# Designing a minibinder against a PemK/MazF family toxin

The target is a type II toxin-antitoxin system PemK/MazF family toxin from Treponema primitia.

Target sequence: MKPFDIFVAYISWKTGGKRRPVLMISTGDNNGPTASAAYGFGITTQYANKSETIKAKYYKIVDWKLAGLEKQSYVDTVRLLKLPPDVVSKAKPIGKLTQEDIEFLIAFLEK

Starting binder sequence: DEEEEEEEYEEYAEYGYYKEYGNVIVISADEMMKSWRAYKKRNKDSGQSIIDLFLEFMKLFARKL

Structure prediction before any mutation:
């Protein structure tokens, strides 16, 4: 797994869970007792149903097809996902963001 | 009532893992984005690409969490 790879994971919270694409942002570092965890953003196709506050934090992926996604998709930057080591070690990438999308996303995070 | 409703990506299930021990912890990204803006400002003159700078930032930020 490398930063900006996309893989499918089961994401759960109080109301249940769903399988969805996850964008890897940090792969973590397993050296030491406070080793850094892996982190990512969820990817979703659900945009129109969101509040304007949420929409403002959804990054619209430009090259979603090249990234391995099947339809227009968005990076949910509202929430950072802490990924368990088991999830990361077993993940198989389905694609990755293009260079252009990586640069646009990083600039998007400055807002 | 700020909870989001998400469409299922059932078409992607064949590529991923799902199990209860695969539960992901969800946290707000606000602090990460604030820290990224500050880090970029402090390191404007590094000569690194924005991608390399961000990846270095995330390594440091992730250790803090």
């Amino acid at each position: 797994m490398k930063p900006f790879d996309i893989f499918v994971a089961y994401i759960s919270w109080k109301t249940g869970g769903k399988r969805r694409p996850v964008l890897m942002i940090s792969t973590g570092d397993n050296n030491g007792p406070t080793a850094s965890a892996a982190y990512g953003f969820g990817i979703t196709t659900q945009y129109a149903n969101k509040s304007e506050t949420i929409k403002a934090k959804y990054y619209k992926i430009v090259d979603w097809k090249l990234a391995g996604l099947e339809k227009q998709s968005y990076v949910d930057t509202v929430r950072l996902l802490k990924l368990p080591p088991d999830v990361v070690s077993k993940a198989k990438p389905i694609g990755k963001l293009t260079q252009e999308d990586i640069e646009f996303l990083i600039a998007f995070l400055e807002k | 009532d700020e909870e989001e409703e998400e469409e299922e990506y059932e078409e992607y299930a064949e590529y991923g893992y799902y199990k209860e021990y695969g539960n992901v912890i969800v946290i707000s990204a606000d602090e990460m984005m604030k820290s990224w803006r500050a880090y970029k400002k402090r390191n404007k003159d590094s000569g690194q690409s924005i991608i390399d700078l961000f990846l270095e930032f995330m390594k440091l930020f992730a250790r803090k969490l």

All structures and effects described here come from computation, and none was measured in an experiment.

## Round 1: E5Q and I25M

Binder E5, in the first helix, has no lasting contact with the target. Binder I25, in the second strand, lies against target K82 and shares backbone hydrogen bonding with it.

The pair is expected to leave affinity about the same, so the starting sequence remains the working design. The pose shifts, but Q5 stays free and M25 keeps both interactions. Backbone pairing probably matters more here than side-chain shape.

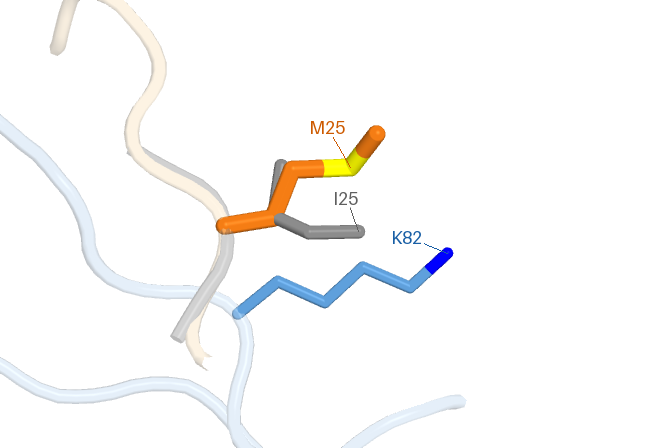
I25M beside target K82, with the old side chain gray, the new one orange and target residues blue, as in all the close-ups. Here and below, any dashes link polar atoms that lie close in one sampled model; the text counts only contacts that most of the models share.

## Round 2: E4V and I25V

Binder E4 grazes target K50, while binder I25 is the strand partner of target K82.

No appreciable change in affinity is expected, and neither substitution is kept. In a shifted pose, V4 finds no steady partner and V25 retains the pairing and packing with K82. Valine suits strands, and the carbon it lacks appears dispensable.

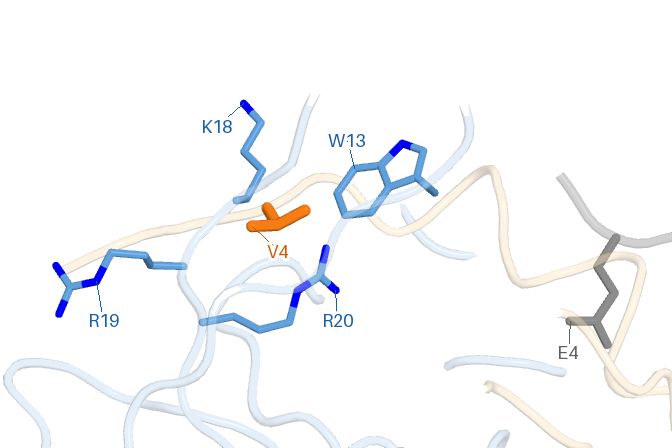
E4V with target W13, K18, R19 and R20, the old binder overlaid on the new pose.

## Round 3: E3Q and Y9Q

Binder E3 and Y9 both belong to the first helix, and neither touches the target consistently.

Affinity is expected to hold roughly steady, and the working design stands. Neither glutamine engages the target. The pose moves and binder E11 gains a salt bridge to target R79, with no evident benefit.

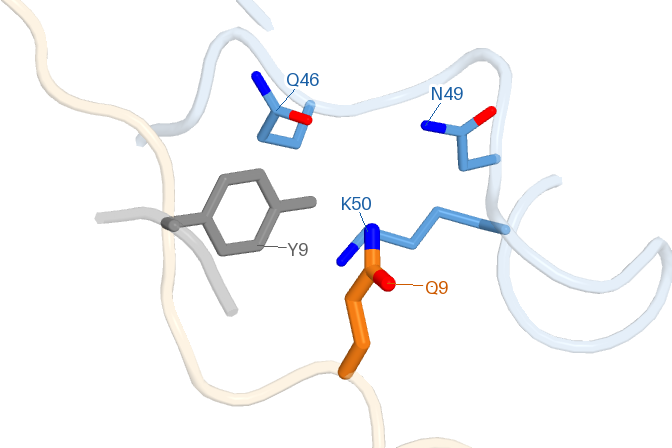
Y9Q with target Q46, N49 and K50, the old binder overlaid on the new pose.

## Round 4: Y21F and M32L

Binder Y21, in the first strand, only brushes target D86 and K90. Binder M32, in the second helix, rests on target F41 and L80.

Together the substitutions are expected to enhance affinity, and both enter the working design. The pose shifts so that F21 lies against target W13, while L32 keeps the L80 contact. Binder N23 also settles on target S12 and hydrogen-bonds to its backbone. Losing the hydroxyl may help the ring sit against tryptophan, and leucine offers a less flexible hydrophobic side chain than methionine. Their separate contributions are unknown.

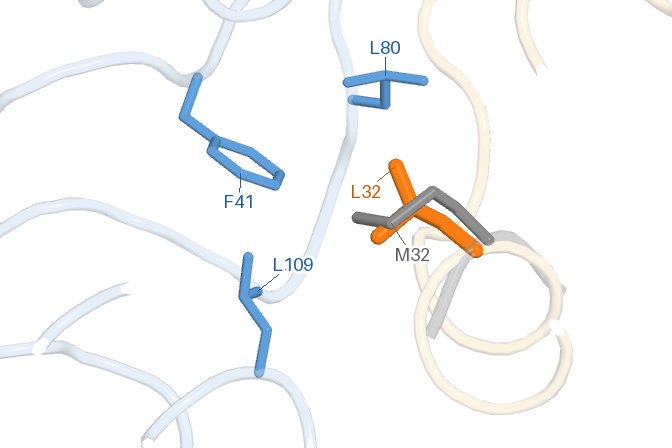
M32L among target F41, L80 and L109.

## Round 5: E10D and L65Y

Binder E10 has no stable partner, and the terminal L65 leans on target Y39.

The expected effect on affinity is negligible, so both are set aside. The pose changes: D10 skims target K50, and Y65 makes backbone hydrogen bonds with target Y39 and K82. Binder E11 pairs with target R20 and binder F61 reaches target L80, but N23 lets go of S12. The gains and losses may cancel.

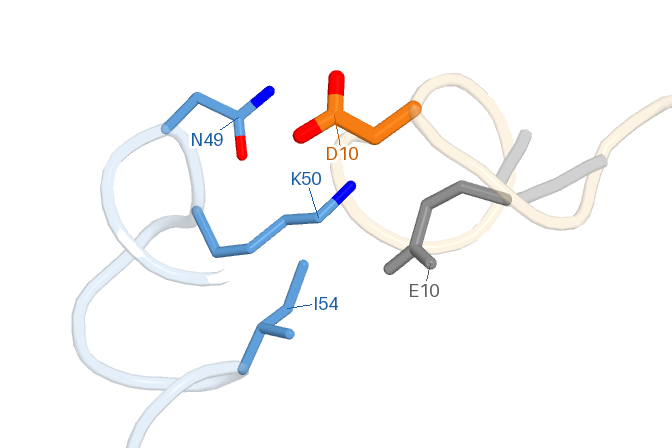
E10D near target N49, K50 and I54, the old binder overlaid on the new pose.

## Round 6: L32P and M58I

Binder L32 contacts target L80. Binder M58, in the third helix, covers target I25 and S26.

This combination is expected to reduce affinity and is discarded. Both new residues keep those partners, but the pose shifts. Binder W36 loses its hydrogen bond to the backbone of target I106, while binder R37 gains one to that of L109. Proline cannot donate a helical hydrogen bond, and isoleucine branches close to the backbone, so either could unsettle its helix.

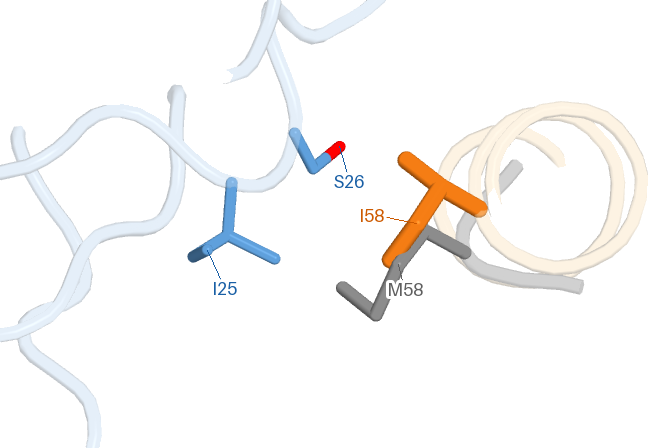
M58I against target I25 and S26.

## Round 7: E10R and E14Q

Binder E10 and E14 sit on the first helix, without steady target contacts.

Affinity is expected to be essentially unchanged, and the working design stays. R10 and Q14 are just as unengaged, which probably explains why even a charge reversal matters so little.

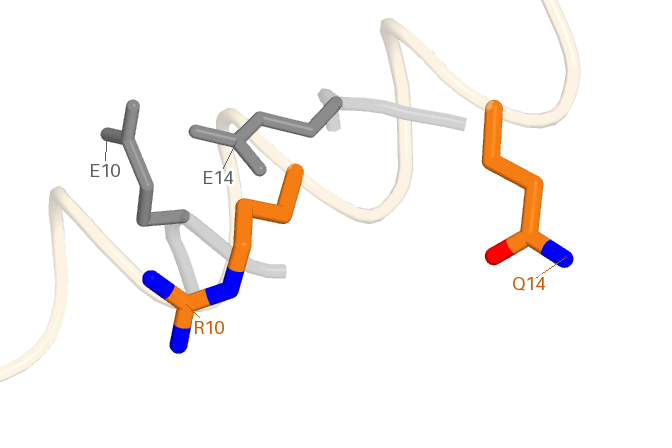
E10R and E14Q, the old binder overlaid on the new pose, with no target residue near enough to draw.

## Round 8: E3Q and E5K

Binder E3 has no regular partner, and E5 lies at the edge of target K18 and R20.

These substitutions are expected to make little difference to affinity and are not retained. Neither Q3 nor K5 holds a contact, suggesting that any attraction between E5 and those basic residues contributes little.

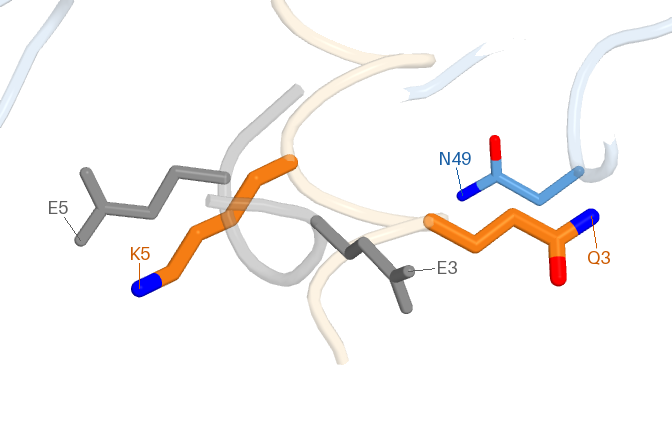
E5K and E3Q with target N49, the old binder overlaid on the new pose.

## Round 9: E5G and R63K

Binder E5 again starts in faint contact with target K18 and R20. Binder R63, late in the third helix, has no consistent partner.

Here too, expected affinity hardly moves, and the working design is unchanged. G5 just reaches target W13, and K63 remains free. Binder F21 picks up target I11 as N23 loses S12, possibly an even exchange.

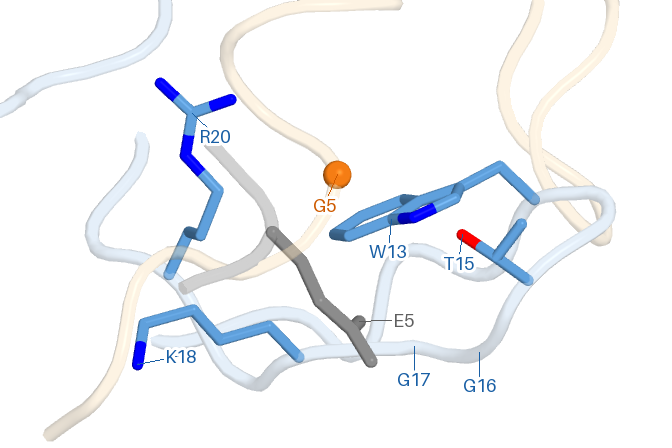
E5G near target W13, T15, G16, G17, K18 and R20.

## Round 10: A29G and A62I

Binder A29 begins the second helix, hydrogen-bonding backbone to backbone with target V78 and touching R79. Binder A62, in the third helix, meets target Y39.

The pair is expected to enhance affinity greatly, and both join the working design. G29 keeps the V78 bond but no longer rests on R79, while I62 spans target G28 and Y39. Binder I27 now reaches Y39 as well, and L65 leaves it. Isoleucine plausibly fills space that alanine left open, and glycine may ease a tight approach to the target backbone. Neither was tested alone, so the credit belongs to the pair.

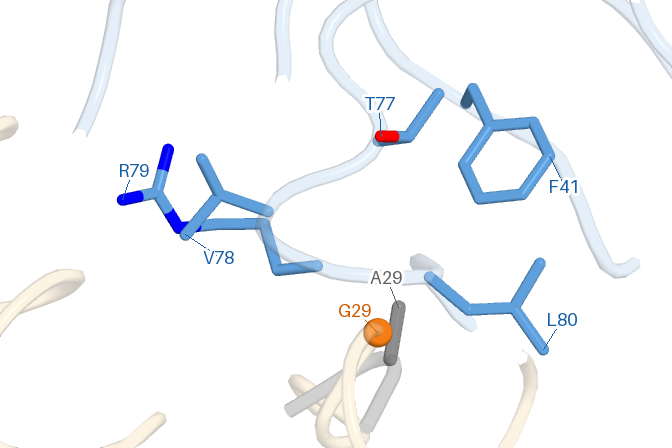
A29G amid target F41, T77, V78, R79 and L80.

## Round 11: E2Q and F54Y

Binder E2 touches target Q46. Binder F54, in the third helix, nestles among target F4, I25, I106 and L109.

A reduction in affinity is expected, and both substitutions are dropped. Q2 loses Q46, and Y54 keeps only I106 and L109. Binder I51 gains target F4, but binder W36 loses its hold on I106 and L109. A likely cause is a hydroxyl intruding into a snug hydrophobic site and displacing its neighbour, though E2Q may contribute.

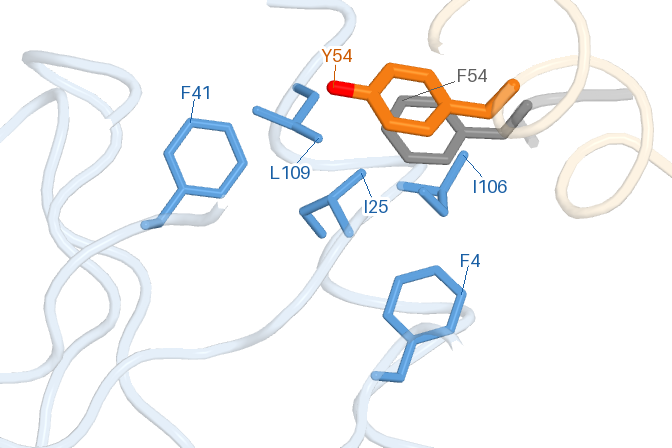
F54Y among target F4, I25, F41, I106 and L109.

## Round 12: E6D and I25T

Binder E6 now makes only glancing contact with target K50, and binder I25 still pairs with target K82.

Affinity is expected to stay near its current level, so neither is adopted. D6 forms a salt bridge with target R20, and T25 preserves the K82 interactions. With methionine, valine and threonine all tolerated, position 25 seems to work mainly through its backbone.

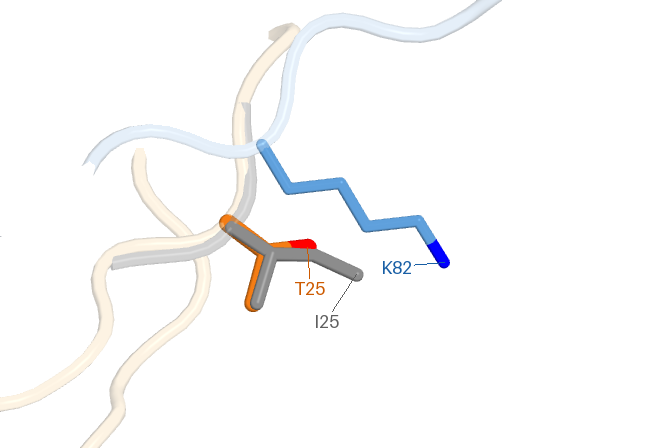
I25T beside target K82.

## Round 13: E6D and Y9I

Binder E6 is at the fringe of target K50. In the working design, binder Y9 lies on target W13 and R79.

No real gain or loss of affinity is expected, and the working design carries on. D6 merely brushes target Q46 and K50, while I9 keeps both of the tyrosine's partners. An aromatic ring appears unnecessary there.

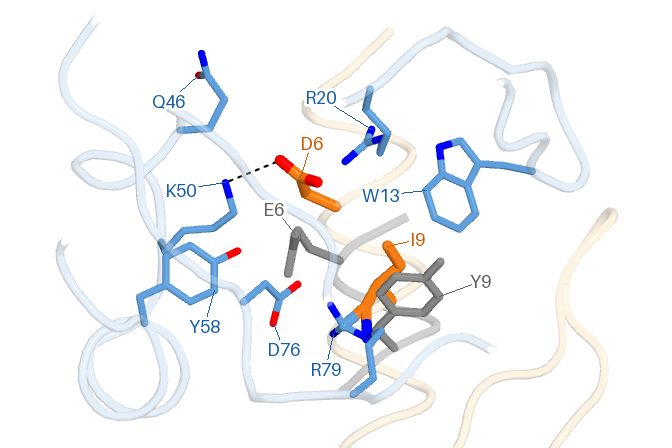
Y9I and E6D with target W13, R20, Q46, K50, Y58, D76 and R79.

## Round 14: Y9I and V26Y

Binder Y9 contacts target W13 and R79, and binder V26, in the second strand, also rests on R79.

The pair is expected to be about neutral for affinity and is not carried forward. I9 moves to target I54. Y26 keeps R79, adds target L81 and hydrogen-bonds to the backbone of S12. Binder V24 also gains L81, but N23 gives up interactions with target Y10, I11 and S12 and touches P84. The tyrosine may be replacing contacts that N23 already supplied.

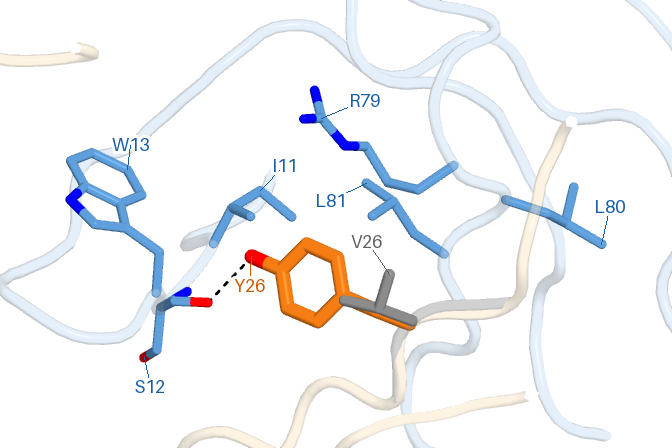
V26Y with target I11, S12, W13, R79, L80 and L81.

## Round 15: V24T and V26Y

These binder valines share a face of the second strand, V24 against target I11 and L83, and V26 against R79.

Expected affinity remains much the same, and both valines stay. T24 and Y26 each hydrogen-bond to the backbone of target S12 and touch L81, while keeping L83 and R79 respectively. Binder E11 pairs with target K14, but Y9 loses R79, and N23 again moves from I11 and S12 toward P84. This looks like another trade of contacts.

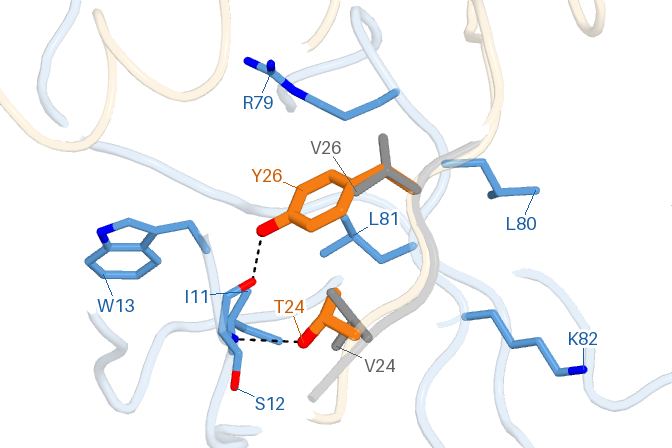
V24T and V26Y with target I11, S12, W13, R79, L80, L81 and K82.

## Round 16: V26D and I62T

Binder V26 sits against target R79, and binder I62 covers target G28 and Y39.

These substitutions are expected to reduce affinity sharply and are rejected. The pose shifts, and although D26 forms a salt bridge with R79, T62 keeps only Y39. Binder I27 loses Y39 as L65 returns to it, reversing the rearrangement of round 10. Y9 also loses R79, and N23 a hydrogen bond to S12.

Aspartate suits strands poorly and is costly to bury, unlike the valine and tyrosine tolerated here. Threonine is smaller and more polar than isoleucine. Either change, or both, could be responsible.

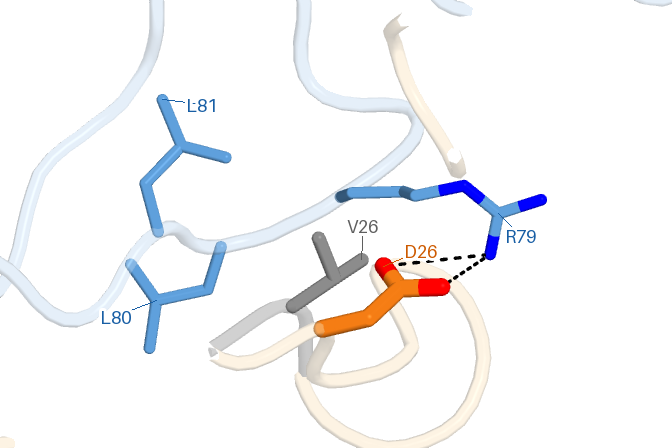
V26D with target R79, L80 and L81.

## Round 17: E6D and K40L

Binder E6 lightly touches target K50. Binder K40, in the second helix, lies along target E110 and forms a salt bridge with it.

Affinity is expected to change little, and neither substitution is kept. D6 now touches and hydrogen-bonds to target W13, while L40 retains the E110 contact without the charge pair. The salt bridge may be dispensable, unless D6 compensates for its loss.

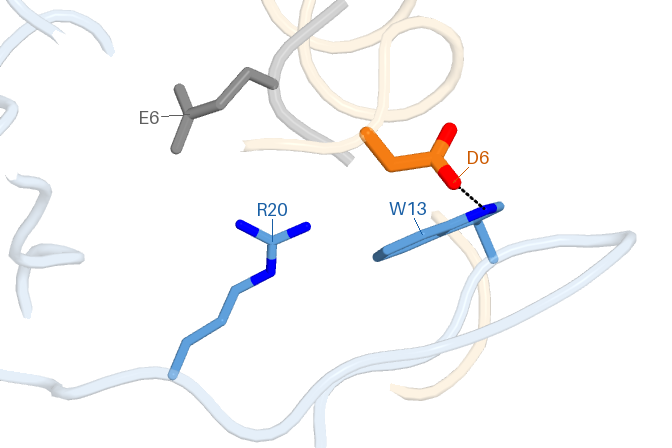
E6D near target W13 and R20, the old binder overlaid on the new pose.

## The final design

The best design is the one from round 10, carrying Y21F, A29G, M32L and A62I. It has a confidently predicted interface and is expected to have much higher affinity than the starting binder.

Final sequence: DEEEEEEEYEEYAEYGYYKEFGNVIVISGDELMKSWRAYKKRNKDSGQSIIDLFLEFMKLFIRKL

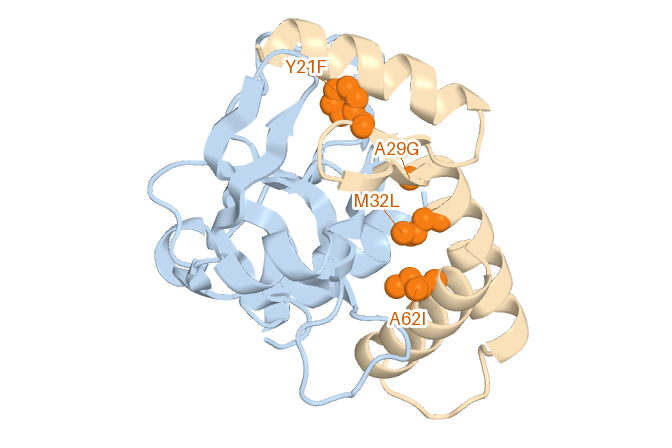
The final complex, with the target pale blue, the binder pale orange and side chains that differ from the start as orange spheres.

## What this target wants from a binder

The predictions favor a binder that pairs its backbone with the target's, through binder I25, I27 and G29 opposite target K82, L80 and V78. The side chain at 25 can vary, and 24 and 26 accept valine or certain uncharged alternatives. Beside this strand, the favored design places F21 on target W13 and N23 along target Y10 to S12.

They also favor close hydrophobic packing from the second and third helices. Binder L32 meets target F41 and L80, while W36, I51, F54, L55 and M58 cover the surface around target F4, I25, I106 and L109. A larger nonpolar residue at 62 against target G28 and Y39, together with glycine at 29, accompanies the greatest predicted gain.

The substitutions to avoid were tested only in pairs: L32P with M58I, F54Y with E2Q, and especially V26D with I62T. They caution against proline within the second helix and added polarity at closely packed positions. Changing surface charges on the first helix, or adding a salt bridge at the rim, brings little predicted benefit.